Interviewer: The target is the ShKT domain-containing protein from Dothideomycetes.
Target sequence: MCFFECYKFSCRDWKWGNFKQHCNREYRIGETCGMKMIFCTIDLPDKCAFCEKIEKKLRRREKAMSDRARWLQEPHRFKASIEKAAEDIMTLEREIASIQAEKDRRYQNVGNTKRSG
Starting nanobody sequence: QVQLVESGGGLVQAGGSLTLSCVASGRTSSIVITGWFRQAPGKEREFVAAIFSFFGSTNYADSVKGRFTISRDDAKNTVYLQMNSLKPEETAVYYCAAARYLVSGTDEEYYKYWGQGTQVTVSS

The two are predicted to dock like this:
């Protein structure tokens, strides 16, 4: 195992930073175990790229939901707008789910540098 | 920016039924998932059920499947938990929670907004 810096985003996701130090086990057995250990944590003020994309789409979804709720007060006047808003909401939710799944795949393996496909 | 208020808790005999309500106010268009969690005395809070705001998809803990039903009334910004065939071990404080992300709904860390809780007591 080797000790690395850990950069922690404001969204609570994180990534590995600079290498700092070898562990004693790595020197004794003559091979790396492929694991990374936290030397120190460095807080970053920004969200990760995945969370930033999700946030933008959540804001668009919120607007579409709000618009649709308003138009449903007069559904005979706004039938096309209501249907369009429903389609946009469905599309946005599908896109958010896809980004969330990719984020989870990338970040769930942070403590393991060897990925099985 | 979102407030959640639970109601409908109380005392019920084993085998009985109870309906919990969770009323949301404030920025309710931002909610994607509403869920119910419960915490029995001396235990960790656990997932019970969740419902998605637009599609109405639901997810249930295995221990309550077939007995509990989560539903929503969009006009009232209210989510209901119908609890049937209640057991004494289901005595707990039940919490309503809401999230802005599309997740499985079982992990409480993703829920940003929480109600105050409502006590459910199931007597034998």
């Amino acid at each position: 195992m080797c000790f690395f810096e850990c950069y922690k985003f404001s969204c609570r996701d994180w990534k590995w930073g600079n290498f700092k130090q070898h562990c004693n086990r790595e020197y004794r057995i003559g091979e790396t175990c492929g694991m990374k250990m936290i030397f120190c944590t460095i807080d970053l003020p920004d969200k990760c790229a995945f969370c930033e994309k999700i946030e933008k789409k959540l804001r668009r979804r919120e607007k579409a939901m709000s618009d649709r709720a308003r138009w449903l007060q007069e559904p005979h006047r706004f039938k096309a707008s209501i249907e369009k808003a429903a389609e946009d909401i469905m599309t946005l939710e599908r896109e958010i789910a896809s980004i969330q799944a990719e984020k989870d795949r990338r970040y769930q393996n942070v403590g393991n540098t060897k990925r099985s496909g | 920016q979102v407030q959640l208020v639970e109601s409908g808790g109380g005392l019920v005999q084993a085998g009985g039924s109870l309906t919990l309500s969770c009323v949301a106010s404030g920025r309710t268009s931002s909610i994607v998932i509403t869920g119910w969690f419960r915490q029995a005395p001396g235990k960790e809070r656990e997932f019970v059920a969740a419902i998605f705001s637009f599609f109405g998809s639901t997810n249930y803990a295995d221990s309550v499947k077939g007995r509990f039903t989560i539903s929503r009334d969009d006009a009232k910004n209210t989510v209901y938990l119908q609890m049937n065939s209640l057991k004494p071990e289901e005595t707990a404080v039940y919490y309503c929670a809401a999230a802005r992300y599309l997740v499985s709904g079982t992990d409480e860390e993703y829920y940003k907004y929480w109600g105050q809780g409502t006590q459910v007591t199931v007597s034998s």
No laboratory binding measurement stands behind this discussion; every structure and every effect is computed. Counting residues sequentially along each chain, the first mutant has threonine in place of Ser30 in CDR1, tyrosine in place of Phe54 in CDR2 and isoleucine in place of Arg100 in CDR3. What do the old residues touch?

Designer: That can't be said, because the model gives no trustworthy placement of the baseline on the target. The mutant is predicted to bind more weakly, so the baseline stays. Its own placement is just as uncertain. Threonine adds a little bulk, tyrosine adds a hydroxyl and isoleucine removes a positive charge, but nothing separates their effects.

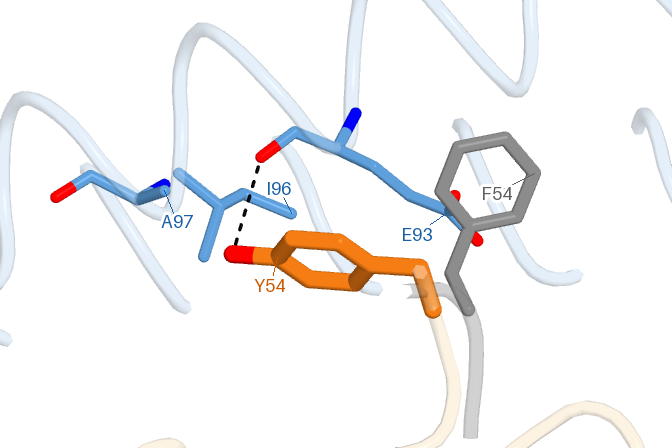
Tyrosine in place of Phe54, with the old side chain in gray, the new one in orange and the target's Glu93, Ile96 and Ala97 in blue. These views use one predicted model apiece and draw its polar contacts as dashes; the text counts only contacts that most of the models share.

Interviewer: The next mutant puts tryptophan in place of Phe54 and histidine in place of Tyr101, in CDR3.

Designer: The baseline contacts are still unresolved at both positions. Predicted affinity is lower, and the baseline is kept. Tryptophan is a larger aromatic than phenylalanine, while histidine is smaller and more polar than tyrosine. With no reliable contacts, the model can't say which replacement matters.

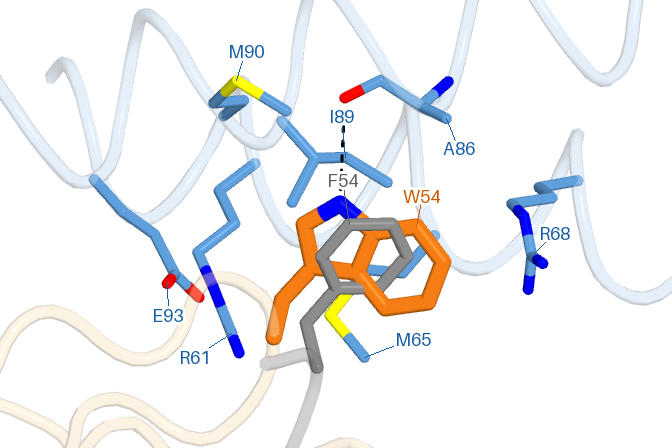
Tryptophan in place of Phe54, shown with the target's Arg61, Met65, Arg68, Ala86, Ile89, Met90 and Glu93.

Interviewer: Now a single replacement in CDR3: arginine in place of Leu102.

Designer: Leu102 is a nonpolar side chain whose partners aren't yet clear. The modelled interaction gets weaker, and the baseline doesn't change. No dependable contacts appear for the arginine either. Since this replacement stands alone, a fair inference is that a long, charged side chain suits this position less well than a nonpolar one.

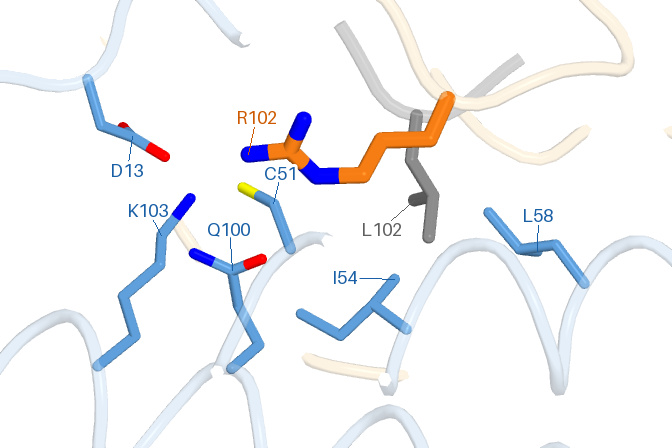
Arginine in place of Leu102, shown with the target's Asp13, Cys51, Ile54, Leu58, Gln100 and Lys103.

Interviewer: What about aspartate in place of Ser29 in CDR1, tyrosine in place of Phe55 in CDR2 and methionine in place of Leu102?

Designer: None of the three old residues has a contact we can rely on. This mutant is predicted to weaken binding, so none of its replacements is carried forward. It adds a negative charge, a hydroxyl and a more flexible nonpolar chain all at once. The contacts remain unresolved, and the blame can't be divided.

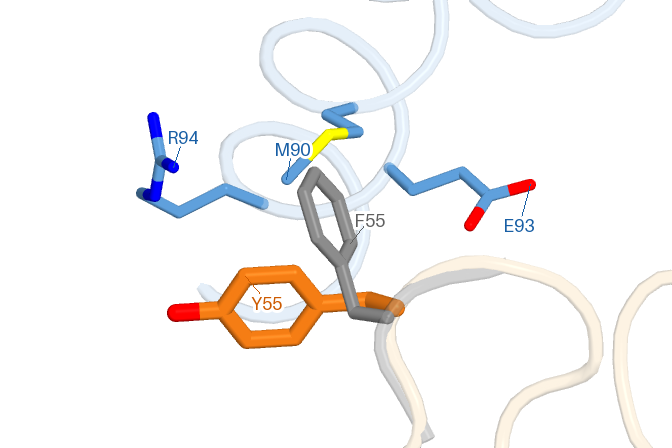
Tyrosine in place of Phe55, shown with the target's Met90, Glu93 and Arg94.

Interviewer: Another triple: arginine in place of Ser29, serine in place of Ile31, also in CDR1, and leucine in place of Phe54.

Designer: Again, the baseline offers no clear partners for these residues. Predicted affinity drops, and the baseline stands. Position 29 gains a positive charge, position 31 loses nonpolar surface and position 54 loses its aromatic ring. Any of these could contribute, but the model shows no contacts that would explain the result.

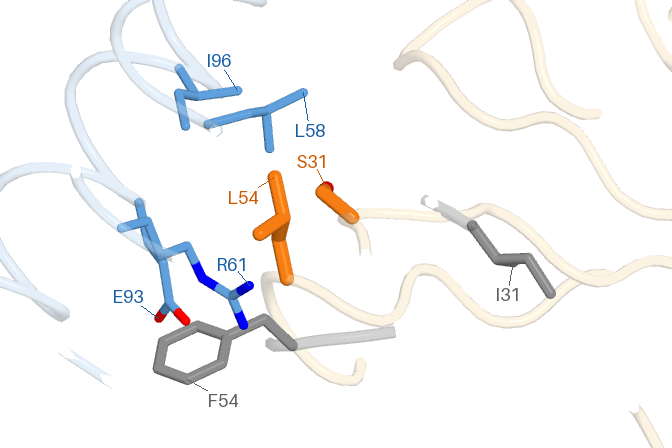
Leucine in place of Phe54 and serine in place of Ile31, shown with the target's Leu58, Arg61, Glu93 and Ile96.

Interviewer: And isoleucine in place of Val32 in CDR1, leucine in place of Ser53 in CDR2 and proline in place of Phe54?

Designer: The starting contacts are no clearer here. The mutant is predicted to bind less tightly than the baseline, which remains in use. Proline restricts the backbone, so it can disturb a loop as well as change a side chain. That is a general caution; the two companion replacements prevent a firm reading.

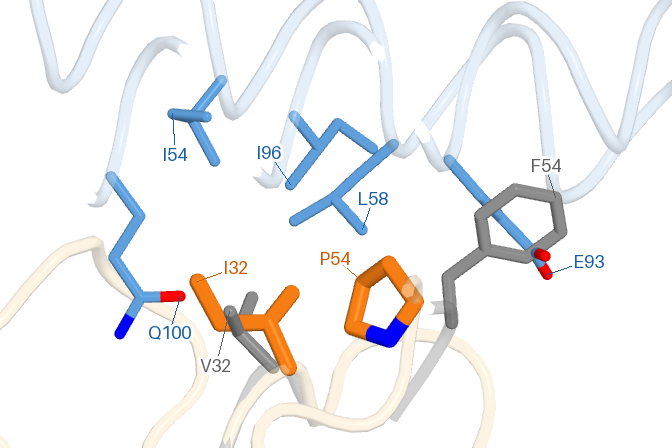
Proline in place of Phe54 and isoleucine in place of Val32, shown with the target's Ile54, Leu58, Glu93, Ile96 and Gln100.

Interviewer: Next, position 54 by itself, with glutamate in place of Phe54.

Designer: The old residue is a nonpolar aromatic with no settled partner in the model. The replacement is predicted to weaken binding, and Phe54 stays. Glutamate has no dependable contact either. Because nothing else changes, the likely reading is that a negative charge is a poor substitute for nonpolar surface here.

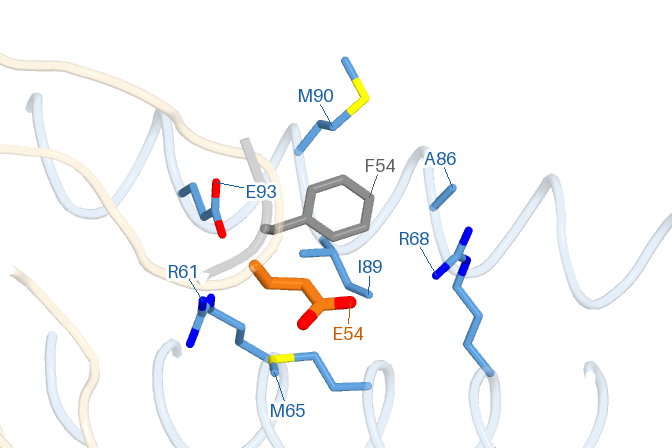
Glutamate in place of Phe54, shown with the target's Arg61, Met65, Arg68, Ala86, Ile89, Met90 and Glu93.

Interviewer: Then its neighbor: leucine in place of Phe55.

Designer: Phe55 also lacks a reliable contact in the baseline. This mutant is predicted to bind more tightly, so it becomes the new baseline. A usable placement now emerges: Leu55 sits against the target's Met90, and its backbone hydrogen-bonds to the target's Glu93. Leucine stays nonpolar but is smaller than phenylalanine, which may let it fit better beside Met90.

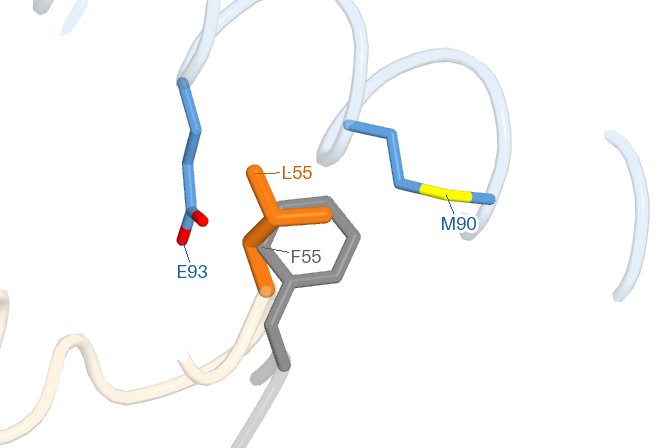
Leucine in place of Phe55, shown with the target's Met90 and Glu93.

Interviewer: With that baseline, consider alanine in place of Arg27 in CDR1, proline in place of Ser29 and histidine in place of Arg100.

Designer: Now the old contacts can be described. Arg27 forms a salt bridge with the target's Glu62, Ser29 rests against Met65 and Ser66, and Arg100 forms a salt bridge with Glu55. Predicted affinity is much lower, and the baseline is retained. The mutant's placement is no longer reliable. Giving up two arginines that face acidic residues is a plausible cause, though the proline may share in it.

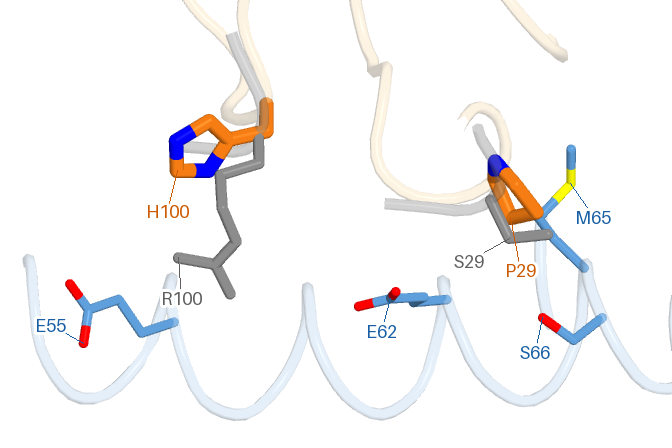
Proline in place of Ser29 and histidine in place of Arg100, shown with the target's Glu55, Glu62, Met65 and Ser66.

Interviewer: The next mutant has histidine in place of Ser29, alanine in place of Ser53 and isoleucine in place of Leu102.

Designer: Ser29 still lies against the target's Met65 and Ser66, Ser53 hydrogen-bonds to Arg61, and Leu102 contacts Ile96. The modelled interaction gets stronger, and all three replacements join the baseline. His29 keeps both of its neighbors, while Ala53 gives up the hydrogen bond for slight contact with Arg61 and Met65. Ile102 keeps Ile96 and adds Glu93. The extra contact at 102 may help, but the gain belongs to the set.

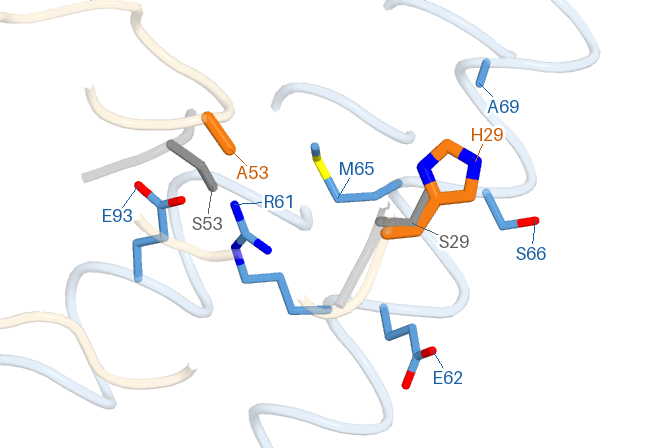
Histidine in place of Ser29 and alanine in place of Ser53, shown with the target's Arg61, Glu62, Met65, Ser66, Ala69 and Glu93.

Interviewer: Back to CDR2, with asparagine in place of Phe52 and valine in place of Phe54.

Designer: Phe52 has no lasting contact with the target. Phe54 lies against its Met65, Arg68, Ala86, Ile89 and Met90. Together the replacements are predicted to strengthen binding, and both are kept. The nanobody shifts on the target, and Val54 now meets Arg61, Glu93 and Ile96. His29 gains Glu62, Val32 gains Leu58 and Leu55 gains Ala97.

There are losses too: the backbone hydrogen bond from Ile31 to Arg61, the Arg100 salt bridge with Glu55, and the contact between Ile102 and Glu93. The smaller valine may permit the new placement, but Asn52 changes alongside it.

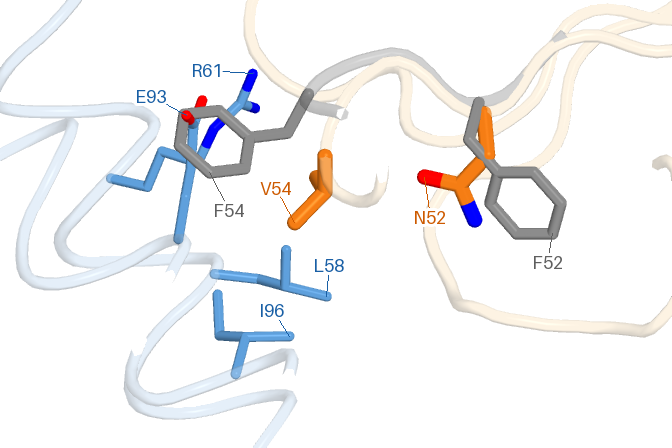
Valine in place of Phe54 and asparagine in place of Phe52, shown with the target's Leu58, Arg61, Glu93 and Ile96.

Interviewer: Suppose only that valine changes, with tyrosine in place of Val54.

Designer: Val54 is the residue touching the target's Arg61, Glu93 and Ile96. The mutant is predicted to bind far more weakly, so the valine remains. The model no longer finds a dependable placement. Tyrosine is much larger and brings a hydroxyl, and probably doesn't fit where the compact valine does.

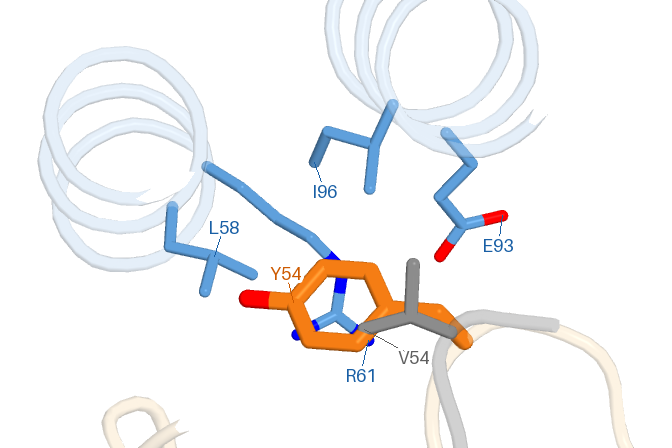
Tyrosine in place of Val54, shown with the target's Leu58, Arg61, Glu93 and Ile96.

Interviewer: What happens with phenylalanine in place of Val32 and leucine in place of Tyr101?

Designer: Val32 contacts the target's Leu58, while Tyr101 has no steady partner. There is a large predicted loss of affinity, and the baseline is unchanged. Contacts at both positions become uncertain. The added bulk at 32 could crowd the space near Leu58, but the leucine at 101 may be just as responsible.

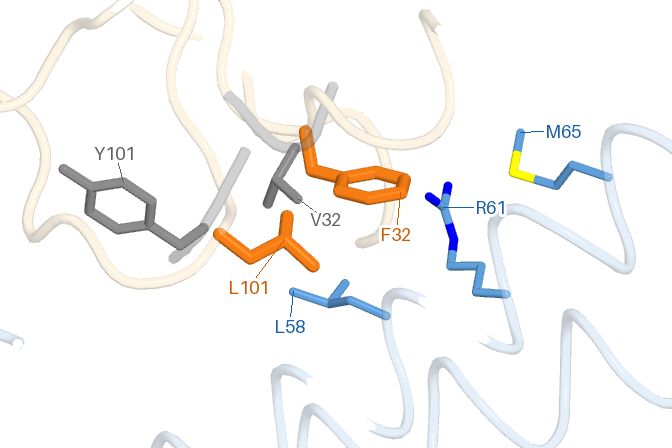
Phenylalanine in place of Val32 and leucine in place of Tyr101, shown with the target's Leu58, Arg61 and Met65.

Interviewer: And threonine in place of Ile31 with phenylalanine in place of Tyr101?

Designer: Ile31 makes only slight contact with the target's Arg61, and Tyr101 still has no lasting partner. Predicted affinity is lower, and neither replacement is kept. Yet Phe101 now rests against Cys51 and Ile54, and Arg100 forms salt bridges with both Glu55 and Glu62. Thr31 has no steady contact, and Ser30 loses its contact with Glu62. These gains and losses don't explain the result; added contacts alone don't guarantee a stronger prediction.

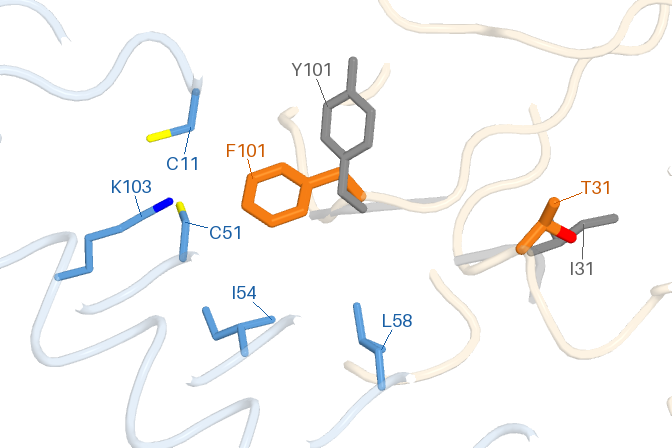
Phenylalanine in place of Tyr101 and threonine in place of Ile31, shown with the target's Cys11, Cys51, Ile54, Leu58 and Lys103.

Interviewer: Further along CDR3, there is serine in place of Gly105, asparagine in place of Tyr110 and aspartate in place of Lys112.

Designer: Of the old residues, only Tyr110 has a steady contact, against the target's Arg12. The mutant is predicted to bind more tightly, and its three replacements enter the baseline. Curiously, Asn110 has only a slight contact with Arg12, Ser105 and Asp112 have no lasting ones, and Ser30 loses Glu62. The contacts don't account for the improvement, and no single replacement can claim it.

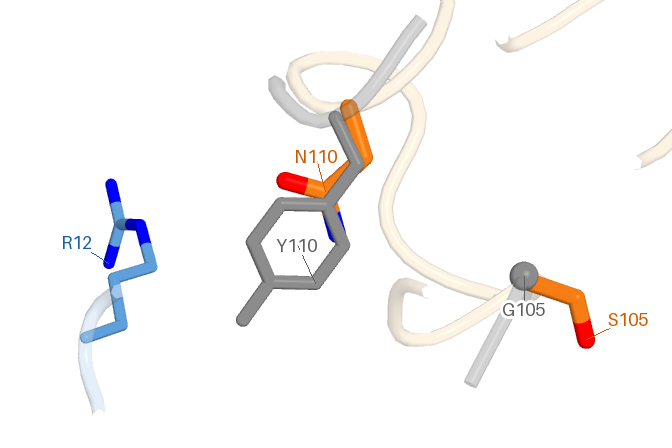
Asparagine in place of Tyr110 and serine in place of Gly105, shown with the target's Arg12.

Interviewer: Now leucine in place of Ile31, leucine in place of Tyr101 and tryptophan in place of Ile102.

Designer: In this baseline, Ile31 has a slight contact with the target's Arg61, Tyr101 lies against Glu55, and Ile102 against Gln100. The modelled interaction gets much weaker, and the baseline holds. Trp102 actually reaches more of the target: Ile54, Leu58, Ile96 and Gln100, with a hydrogen bond to Gln100. Leu31 keeps its slight contact, Leu101 keeps only a trace of Glu55, and His29 loses Glu62. Those losses may outweigh the tryptophan's gains, but the three replacements can't be separated.

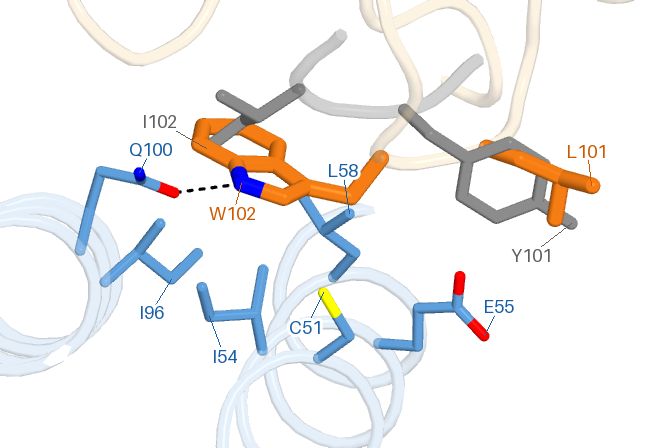
Tryptophan in place of Ile102 and leucine in place of Tyr101, shown with the target's Cys51, Ile54, Glu55, Leu58, Ile96 and Gln100.

Interviewer: What about glutamate in place of Leu55?

Designer: Leu55 lies against the target's Ala97. This single replacement is predicted to weaken binding greatly, and the leucine stays. No reliable placement remains. The probable reason is that a negative charge is a poor match for a nonpolar contact.

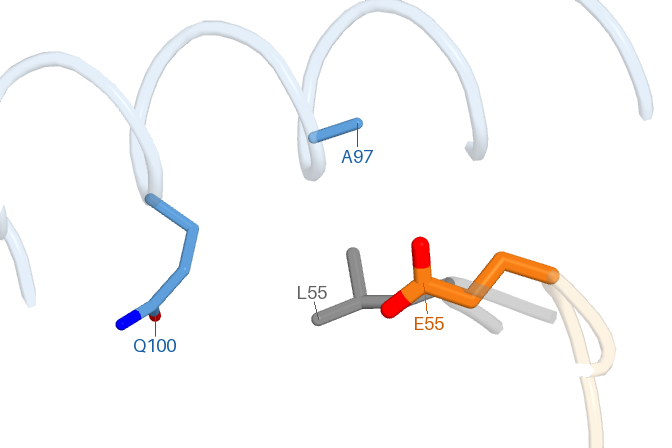
Glutamate in place of Leu55, shown with the target's Ala97 and Gln100.

Interviewer: So which design stands at the end?

Designer: It is the mutant that brings in Ser105, Asn110 and Asp112, on top of His29, Asn52, Ala53, Val54, Leu55 and Ile102. It is predicted to bind far more tightly than the starting nanobody, though confidence in its modelled interface is only moderate.
Final nanobody sequence: QVQLVESGGGLVQAGGSLTLSCVASGRTHSIVITGWFRQAPGKEREFVAAINAVLGSTNYADSVKGRFTISRDDAKNTVYLQMNSLKPEETAVYYCAAARYIVSSTDEENYDYWGQGTQVTVSS

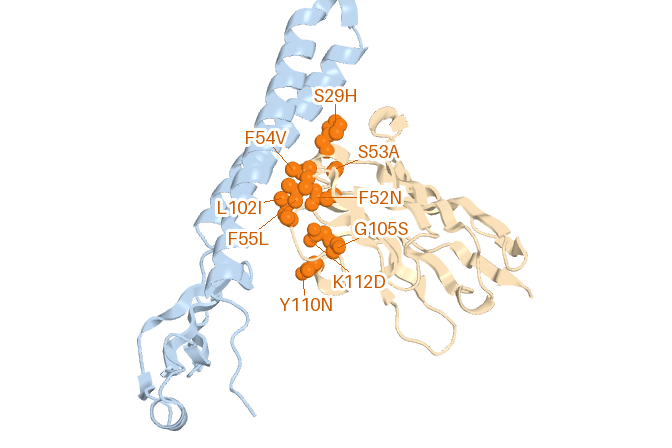
The whole final complex, with the target in pale blue, the nanobody in pale orange and the side chains that differ from the start as orange spheres.

Interviewer: What does this target want from a binder?

Designer: The predictions favor a nanobody that lies along the target's helices with compact nonpolar side chains at its center and a positive charge at the edge.

Position 55 gives the clearest lesson. Leucine is favored over phenylalanine and, by a wide margin, over glutamate; it contacts Ala97 in the final model. At position 54, valine beside Arg61, Glu93 and Ile96 is strongly favored over tyrosine. Its advantage over phenylalanine is less certain, because Asn52 arrives with it.

At position 102, a nonpolar side chain is favored over arginine. Isoleucine, touching Gln100, belongs to an improved set, whereas tryptophan belongs to a much weaker one despite its wider contacts. Val32 against Leu58 and Tyr101 against Glu55 also look worth keeping, since every mutant that changes either is predicted to be weaker, though always with other changes present.

In CDR1, Arg27 pairs with Glu62, an acidic residue that calls for a positive partner. His29 contacts Glu62 and Met65 and hydrogen-bonds to Ser66. Neither contribution is isolated. Arg100 can pair with Glu55, but that salt bridge comes and goes between models.

The predictions advise against negative charge at 54 or 55, arginine at 102 and tyrosine at 54. They also warn against counting contacts as if each were a gain: some mutants gain contacts and are still predicted to bind more weakly, while the changes at 105, 110 and 112 help as a set for reasons the contacts don't show.